The target is an ABM domain-containing protein.

Target sequence: MDVSVYTLGIWLVKPGHEDDFVKAWKDMADRTHKDYPGGRGLLMRDRDVPNRFISTGPWASLEQVEQWRASAAFTEGLASVRDIIEHFEPHTLDEAATIG

Starting nanobody (VHH), numbered sequentially along the chain: EVQLQASGGGLVQAGGSLRLSCAASRSLNSIFWTGWYRQAPGKQRELVASIFSDGFTLYPDSVKGRFAISRDNAENTVYLQMNSLKPEDTAVYYCNTITLSSREFWGQGTQVTVSS

This is the structural model for those sequences.
Amino acid sequence: MDVSVYTLGIWLVKPGHEDDFVKAWKDMADRTHKDYPGGRGLLMRDRDVPNRFISTGPWASLEQVEQWRASAAFTEGLASVRDIIEHFEPHTLDEAATIG
Amino acid sequence: EVQLQASGGGLVQAGGSLRLSCAASRSLNSIFWTGWYRQAPGKQRELVASIFSDGFTLYPDSVKGRFAISRDNAENTVYLQMNSLKPEDTAVYYCNTITLSSREFWGQGTQVTVSS
């Protein structure tokens, strides 16, 4: 798959709920991957701020991101973490440069 | 092209209220997400409220129960109601939107100053 569009999420999780969040995020991501099989999605934990996470996912097109944001996979996934997160900041990014 | 006009800042005494507005030049029907950020001098920009197209809202604990974000599709405007204001709420407040097609737009800041 040729990928030049990424979503990125910055998550602030209520302290003590980090493991529950990782499980819920993975469930949402697995559901998303069934509908949009693509490249590698990641959830990364900030080493310095233990309740902050960054998620990324590659997409074939902006149209797929738009479809996903309206989908049950996204809306129900976000609802499943509603009570354990303080903050969610979404971004959509174009690839500007690569190495390797 | 979407233009955002933020307004409603000013000087208010501690315990007071302000309502910030973020007016869009086009229909909000295509907007997926709106966030209000603040930045005090020497500090990093901080997200203090967000609202999704389905009406879902999020707040950090520092403002929860005091701030309320809402949207008015007839006015093409997103509001931030700020109650029980404290001196530490003093900052420049910015609005940001992301459309369903993933285009991001920022408004200019509006100054909020809370005196003790």

Every structure described here, and every gain, loss or neutral effect, was computed rather than measured.

The verdict on W33F was essentially unchanged predicted binding. The binder's Trp33, in CDR1, rested against the target's Pro90, and Phe33 did the same, while binder Leu100 picked up a contact with target Arg69. Aromatic rings stack well on proline, and the smaller ring apparently sufficed. The starting design remained the parent sequence.

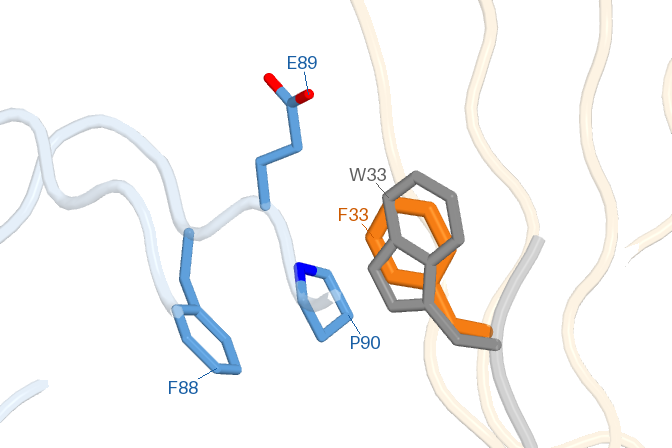
W33F near target Phe88, Glu89 and Pro90, with the old side chain in gray, the new one in orange and target residues in blue. These views use one predicted model apiece and draw its polar contacts as dashes; the text follows the consensus of the predictions, so the two can differ.

Introducing F56I into the binder raised its predicted affinity. Phe56, in CDR2, had touched only target Arg82, whereas Ile56 also reached Leu78 and Ala79 on the same helix. Binder Tyr59 gained a backbone-to-backbone hydrogen bond with target Glu86 as well. A compact, branched side chain probably nestled against the helix better than a flat ring. This mutant became the parent sequence.

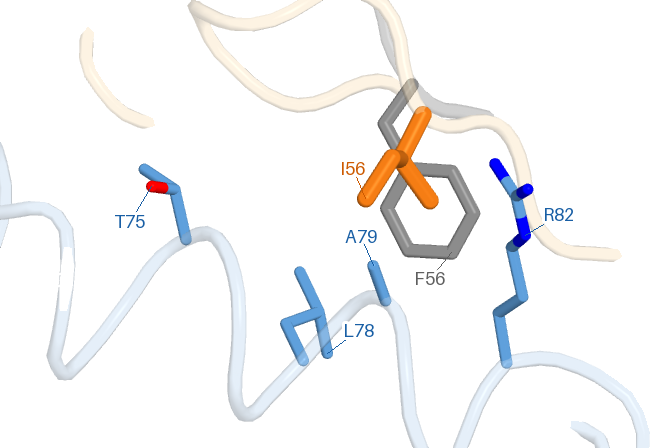
F56I beside target Leu78, Ala79 and Arg82.

The L58H/Y59W mutant looked like a large step backward in predicted binding. In the parent's CDR2, Leu58 lay against target Arg82, Ile85 and His87, and Tyr59 bonded to Glu86 through its backbone. The mutant could not be placed reliably on the target. A polar histidine may have spoiled the packing, or tryptophan may have displaced the backbone, but their effects could not be separated.

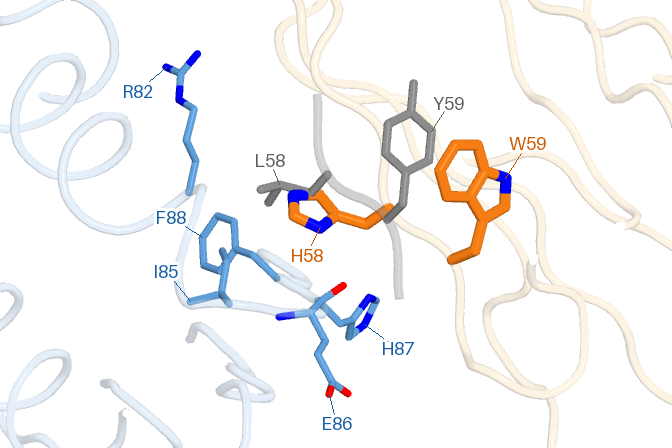
L58H/Y59W near target Arg82, Ile85, Glu86 and His87.

The binder bearing F52D fell far short of the parent sequence in the predictions. Phe52, in CDR2, had sat against the target's Leu78 and Phe88, and with Asp52 no convincing complex emerged. Burying a carboxylate among hydrophobic side chains strips it of water without offering a polar partner, which likely explained the loss.

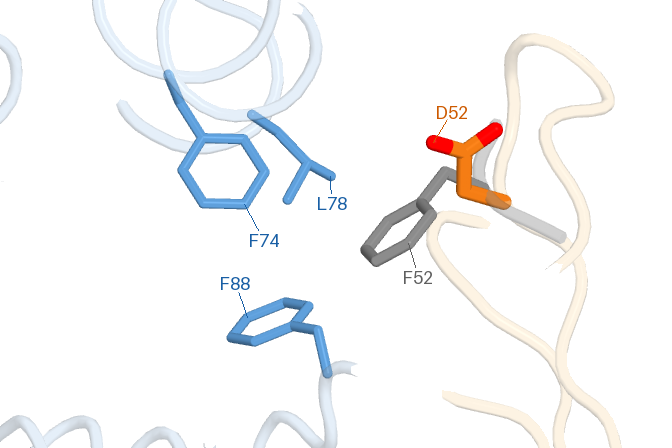
F52D facing target Phe74, Leu78 and Phe88.

When I98F was modeled, the complex was destabilized. Ile98, in CDR3, had contacted target Pro90, but Phe98 met His91 instead, and the backbone hydrogen bond between binder Tyr59 and target Glu86 disappeared. The longer ring may have fitted poorly beside the proline and nudged the binder out of position.

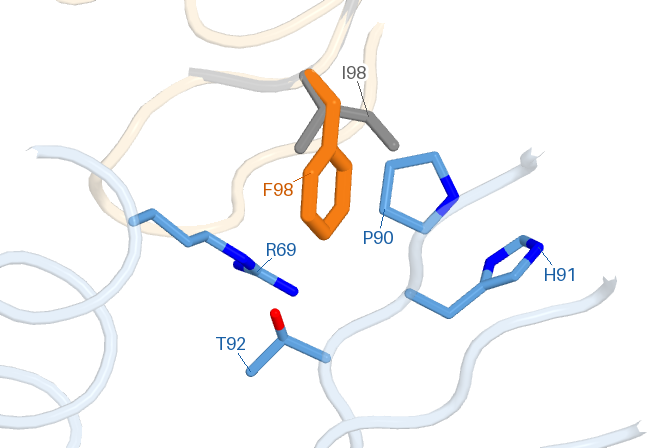
I98F near target Pro90 and His91.

With F52W, predicted binding deteriorated sharply relative to the parent sequence. The binder's Phe52 contacts with target Leu78 and Phe88 gave way to a complex too uncertain to interpret. Since tryptophan is also largely hydrophobic, size was the likelier problem, suggesting that this patch had little spare room.

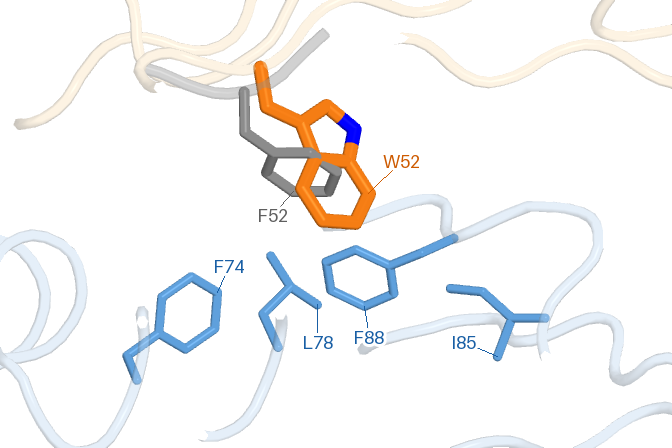
F52W among target Phe74, Leu78, Ile85 and Phe88.

For F32L/F52W, the verdict was greatly reduced predicted binding. The parent's Phe32, in CDR1, touched target Arg69, Phe74 and Pro90, next to the patch held by binder Phe52. The mutant had no dependable binding orientation. F52W had already done this alone, so the result showed only that Leu32 did not rescue it.

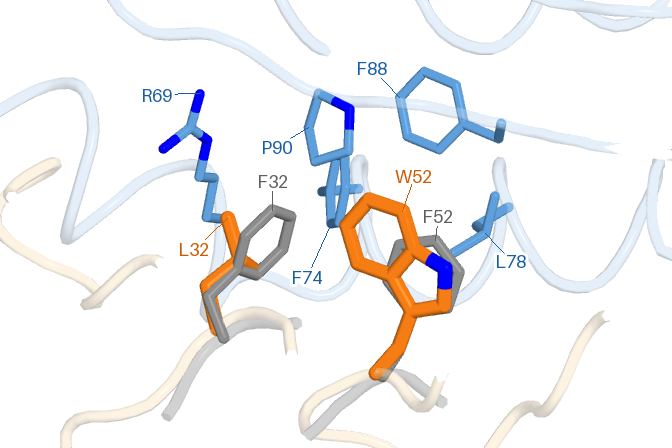
F32L/F52W near target Arg69, Phe74, Leu78, Phe88 and Pro90.

Introducing S102Y lowered the binder's predicted affinity drastically. Ser102, in CDR3, had hydrogen-bonded to target Arg69 and Thr92 while sitting close against the threonine. With Tyr102, the position of the binder became uncertain. Tyrosine retains a hydroxyl but holds it much farther from the backbone, and its ring probably overcrowded a site suited to a small polar residue.

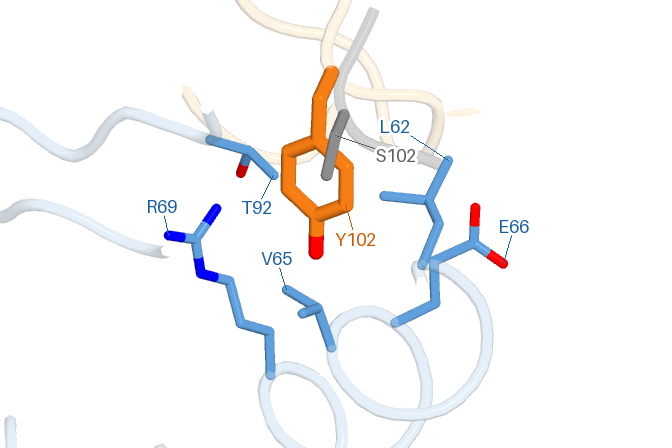
S102Y near target Val65, Glu66, Arg69 and Thr92.

The F52L mutant looked like a wash in the predictions. Where binder Phe52 had touched target Leu78 and Phe88, Leu52 touched Leu78 and Phe74, trading one aromatic neighbor for another. Taken with the aspartate and tryptophan results, this suggested that the position needed a hydrophobic side chain of moderate size, though not necessarily a ring. The parent kept Phe52.

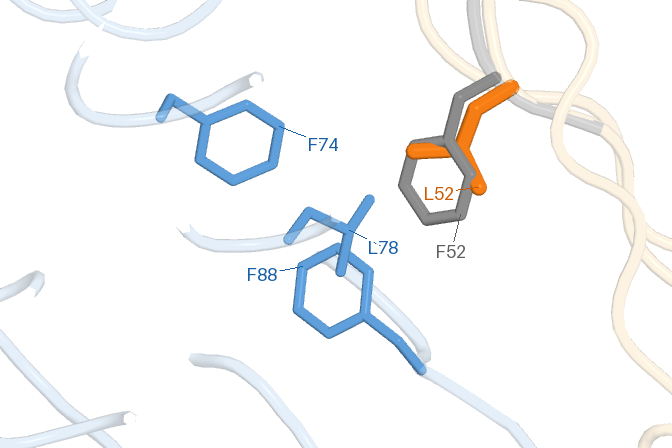
F52L against target Phe74, Leu78 and Phe88.

The binder bearing F32M was predicted to underperform the parent sequence by a wide margin. Phe32 had fitted among target Arg69, Phe74 and Pro90, whereas Met32 yielded no credible complex. Arginine, phenylalanine and proline all interact favorably with aromatic faces, so a flexible methionine was probably a poor substitute despite being hydrophobic.

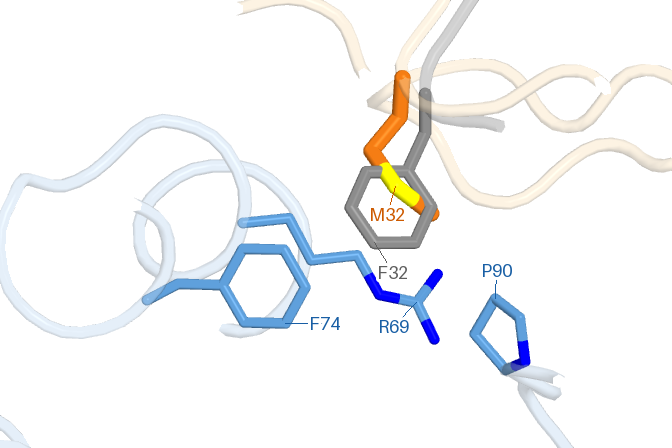
F32M beside target Arg69, Phe74 and Pro90.

Modeling F32W/E104S gave a more stable complex. The binder's Trp32 kept the contacts of Phe32 with target Arg69, Phe74 and Pro90, although binder Ser102 lost its hydrogen bond to target Thr92. Position 104, in CDR3, made no lasting contact as either glutamate or serine. The broader ring was a plausible source of the gain, but this mutant could not exclude an indirect effect of removing the charge. Both changes entered the parent sequence.

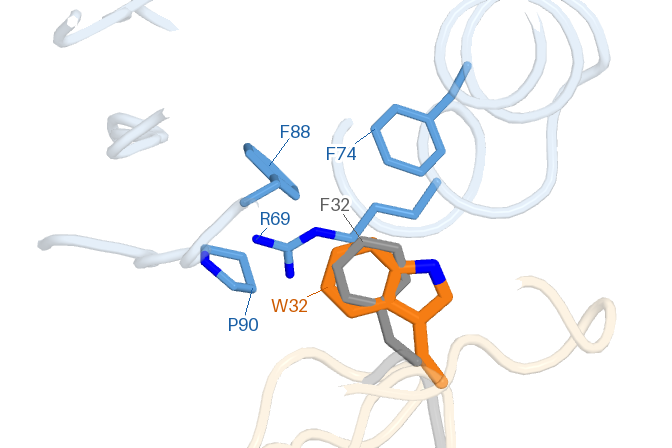
F32W, from the F32W/E104S mutant, against target Arg69, Phe74 and Pro90.

With Y59D, predicted binding declined relative to the parent sequence. Binder Tyr59 only grazed target Glu86 in this parent, as did Asp59, and binder Leu58 gained a contact with target Phe88. These contacts did not explain the decline. Repulsion was one possibility, since the new carboxylate joined binder Asp61 in the vicinity of the target's acidic Glu86.

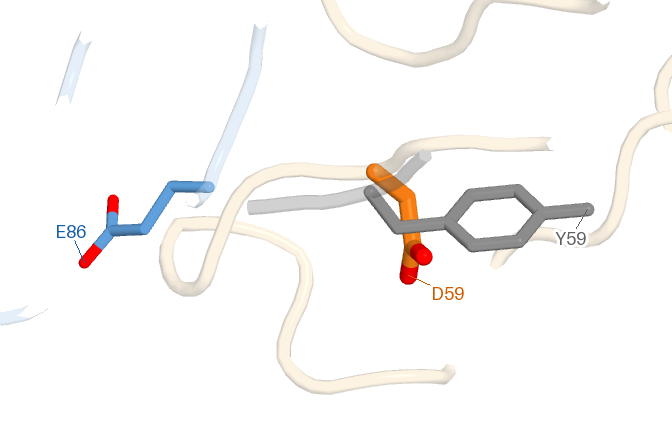
Y59D near target Glu86.

The verdict on L100F was greatly improved predicted binding. Leu100, in CDR3, had merely brushed target Glu66. Phe100 settled against Arg69 and Ala70 and formed a backbone hydrogen bond to Arg69, while binder Trp32 gained a contact with target Phe88. The ring probably found a good seat along the arginine and the small alanine, turning a marginal position into an anchor. The change was carried forward.

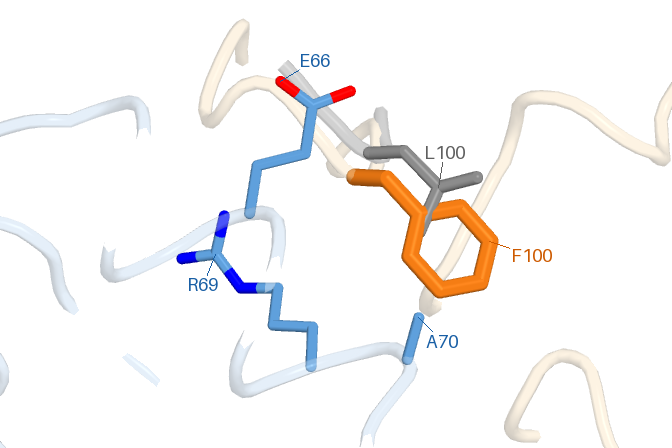
L100F beside target Glu66, Arg69 and Ala70.

Introducing L28T/S53N left the binder's predicted affinity about where it was. Neither position 28 in CDR1 nor position 53 in CDR2 engaged the target consistently, before or after the changes. They presumably had little to gain or lose there, and neither change was kept.

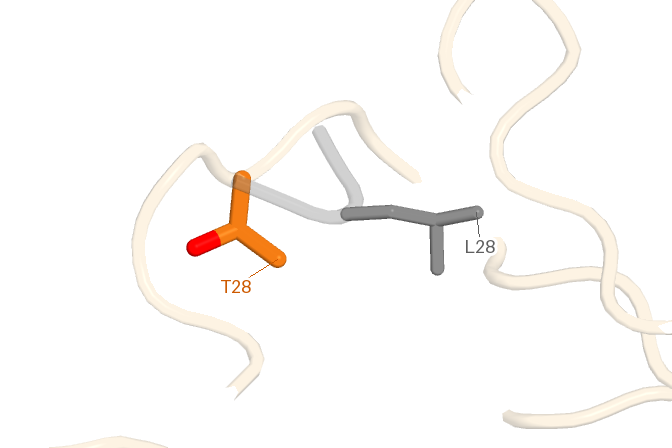
L28T, from the L28T/S53N mutant, with the old binder laid onto the new pose and no target residue close enough to draw.

The L28T/W33F mutant looked about even with the parent sequence in predicted binding. Binder Thr28 stayed clear of the target, and Phe33 preserved the contact that Trp33 made with target Pro90. Binder Trp32 lost touch with target Phe88 at no evident cost. Either ring again seemed adequate at position 33, and the parent sequence stood.

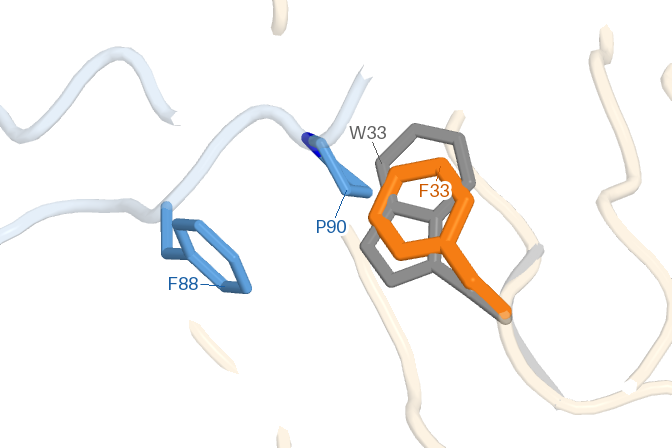
W33F, from the L28T/W33F mutant, near target Phe88 and Pro90.

The binder bearing W33D performed far below the parent sequence in the predictions. Trp33 had covered target Pro90, and no trustworthy complex formed with Asp33. Given that phenylalanine was tolerated, the likely cause was the exchange of a nonpolar face for a short, charged group, which would also lie near the target's acidic Glu89.

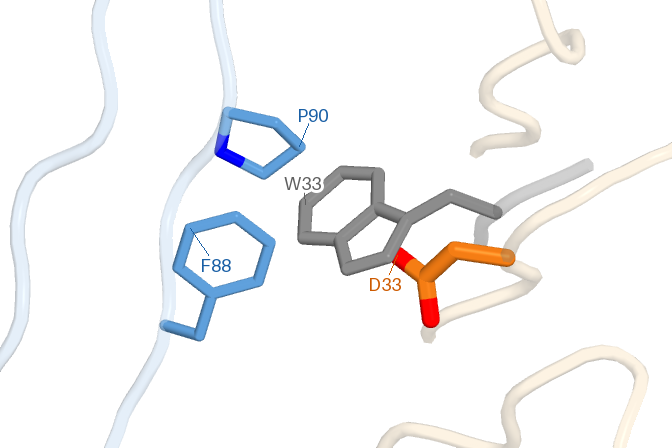
W33D near target Phe88 and Pro90.

When the reversion W32F was modeled, the complex was destabilized. Binder Phe32 still touched target Arg69, Phe74 and Pro90 but lacked tryptophan's reach to Phe88, and binder Phe100 lost its backbone hydrogen bond to Arg69. Hydrogen bonds appeared from binder Trp33, Tyr37 and Ser102 to the target's Phe88 backbone, Glu89 and Thr92, respectively, yet did not compensate. Because Ser104 stayed in place, this mutant isolated a benefit of Trp32 in this background, probably from fuller packing. Trp32 was retained.

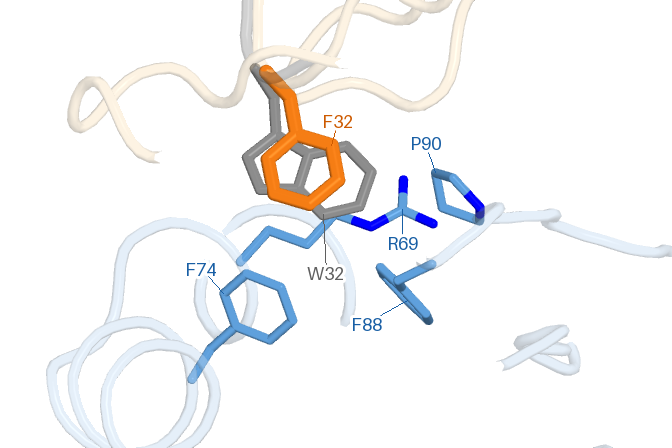
W32F among target Arg69, Phe74, Phe88 and Pro90.

The best design carried F32W/F56I/L100F/E104S. It was predicted to bind far better than the starting nanobody, with a confidently modeled interface.

Final sequence: EVQLQASGGGLVQAGGSLRLSCAASRSLNSIWWTGWYRQAPGKQRELVASIFSDGITLYPDSVKGRFAISRDNAENTVYLQMNSLKPEDTAVYYCNTITFSSRSFWGQGTQVTVSS

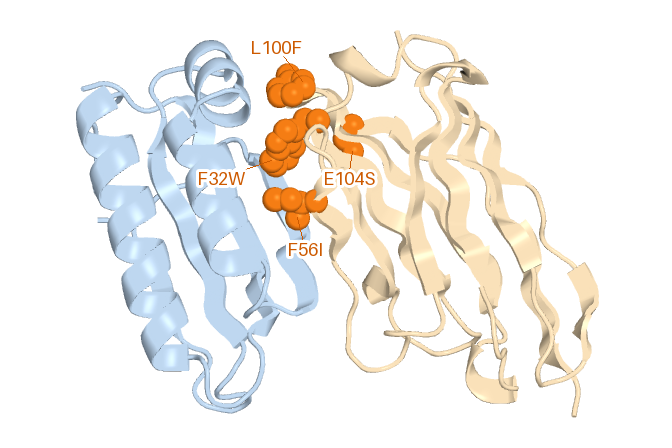
The whole final complex, with the target in pale blue, the binder in pale orange and the side chains that differ from the start as orange spheres.

Against this target, the predictions favored well-fitted hydrophobic and aromatic packing. Binder position 32 did best with tryptophan, spanning target Arg69, Phe74, Phe88 and Pro90, and position 100 with phenylalanine against Arg69 and Ala70. Target Pro90 was well served by tryptophan or phenylalanine at binder position 33, with isoleucine preferred over phenylalanine at 98. The patch of target Phe74, Leu78 and Phe88 accepted phenylalanine or leucine at binder position 52, and the helix bearing Leu78, Ala79 and Arg82 favored isoleucine at 56. A small serine at binder position 102 supplied a hydrogen bond to target Arg69.

Along the target's strands, binder Leu58 rested on His87 and the adjoining Ile85, and binder Tyr59 paired its backbone with Glu86. The framework residues Tyr37 and Leu47 covered target Glu89, though they were never varied. Like charges remained close between binder Asp61 and target Glu86, and between binder Lys64 and target Lys14, and relieving them went untested.

The predictions argued against aspartate at binder positions 33, 52 and 59, methionine at 32, the L58H/Y59W pair, and added bulk at 52, 98 and 102. Larger rings helped only where the target appeared to have room for them, and extra hydrogen bonds did not by themselves make a better design.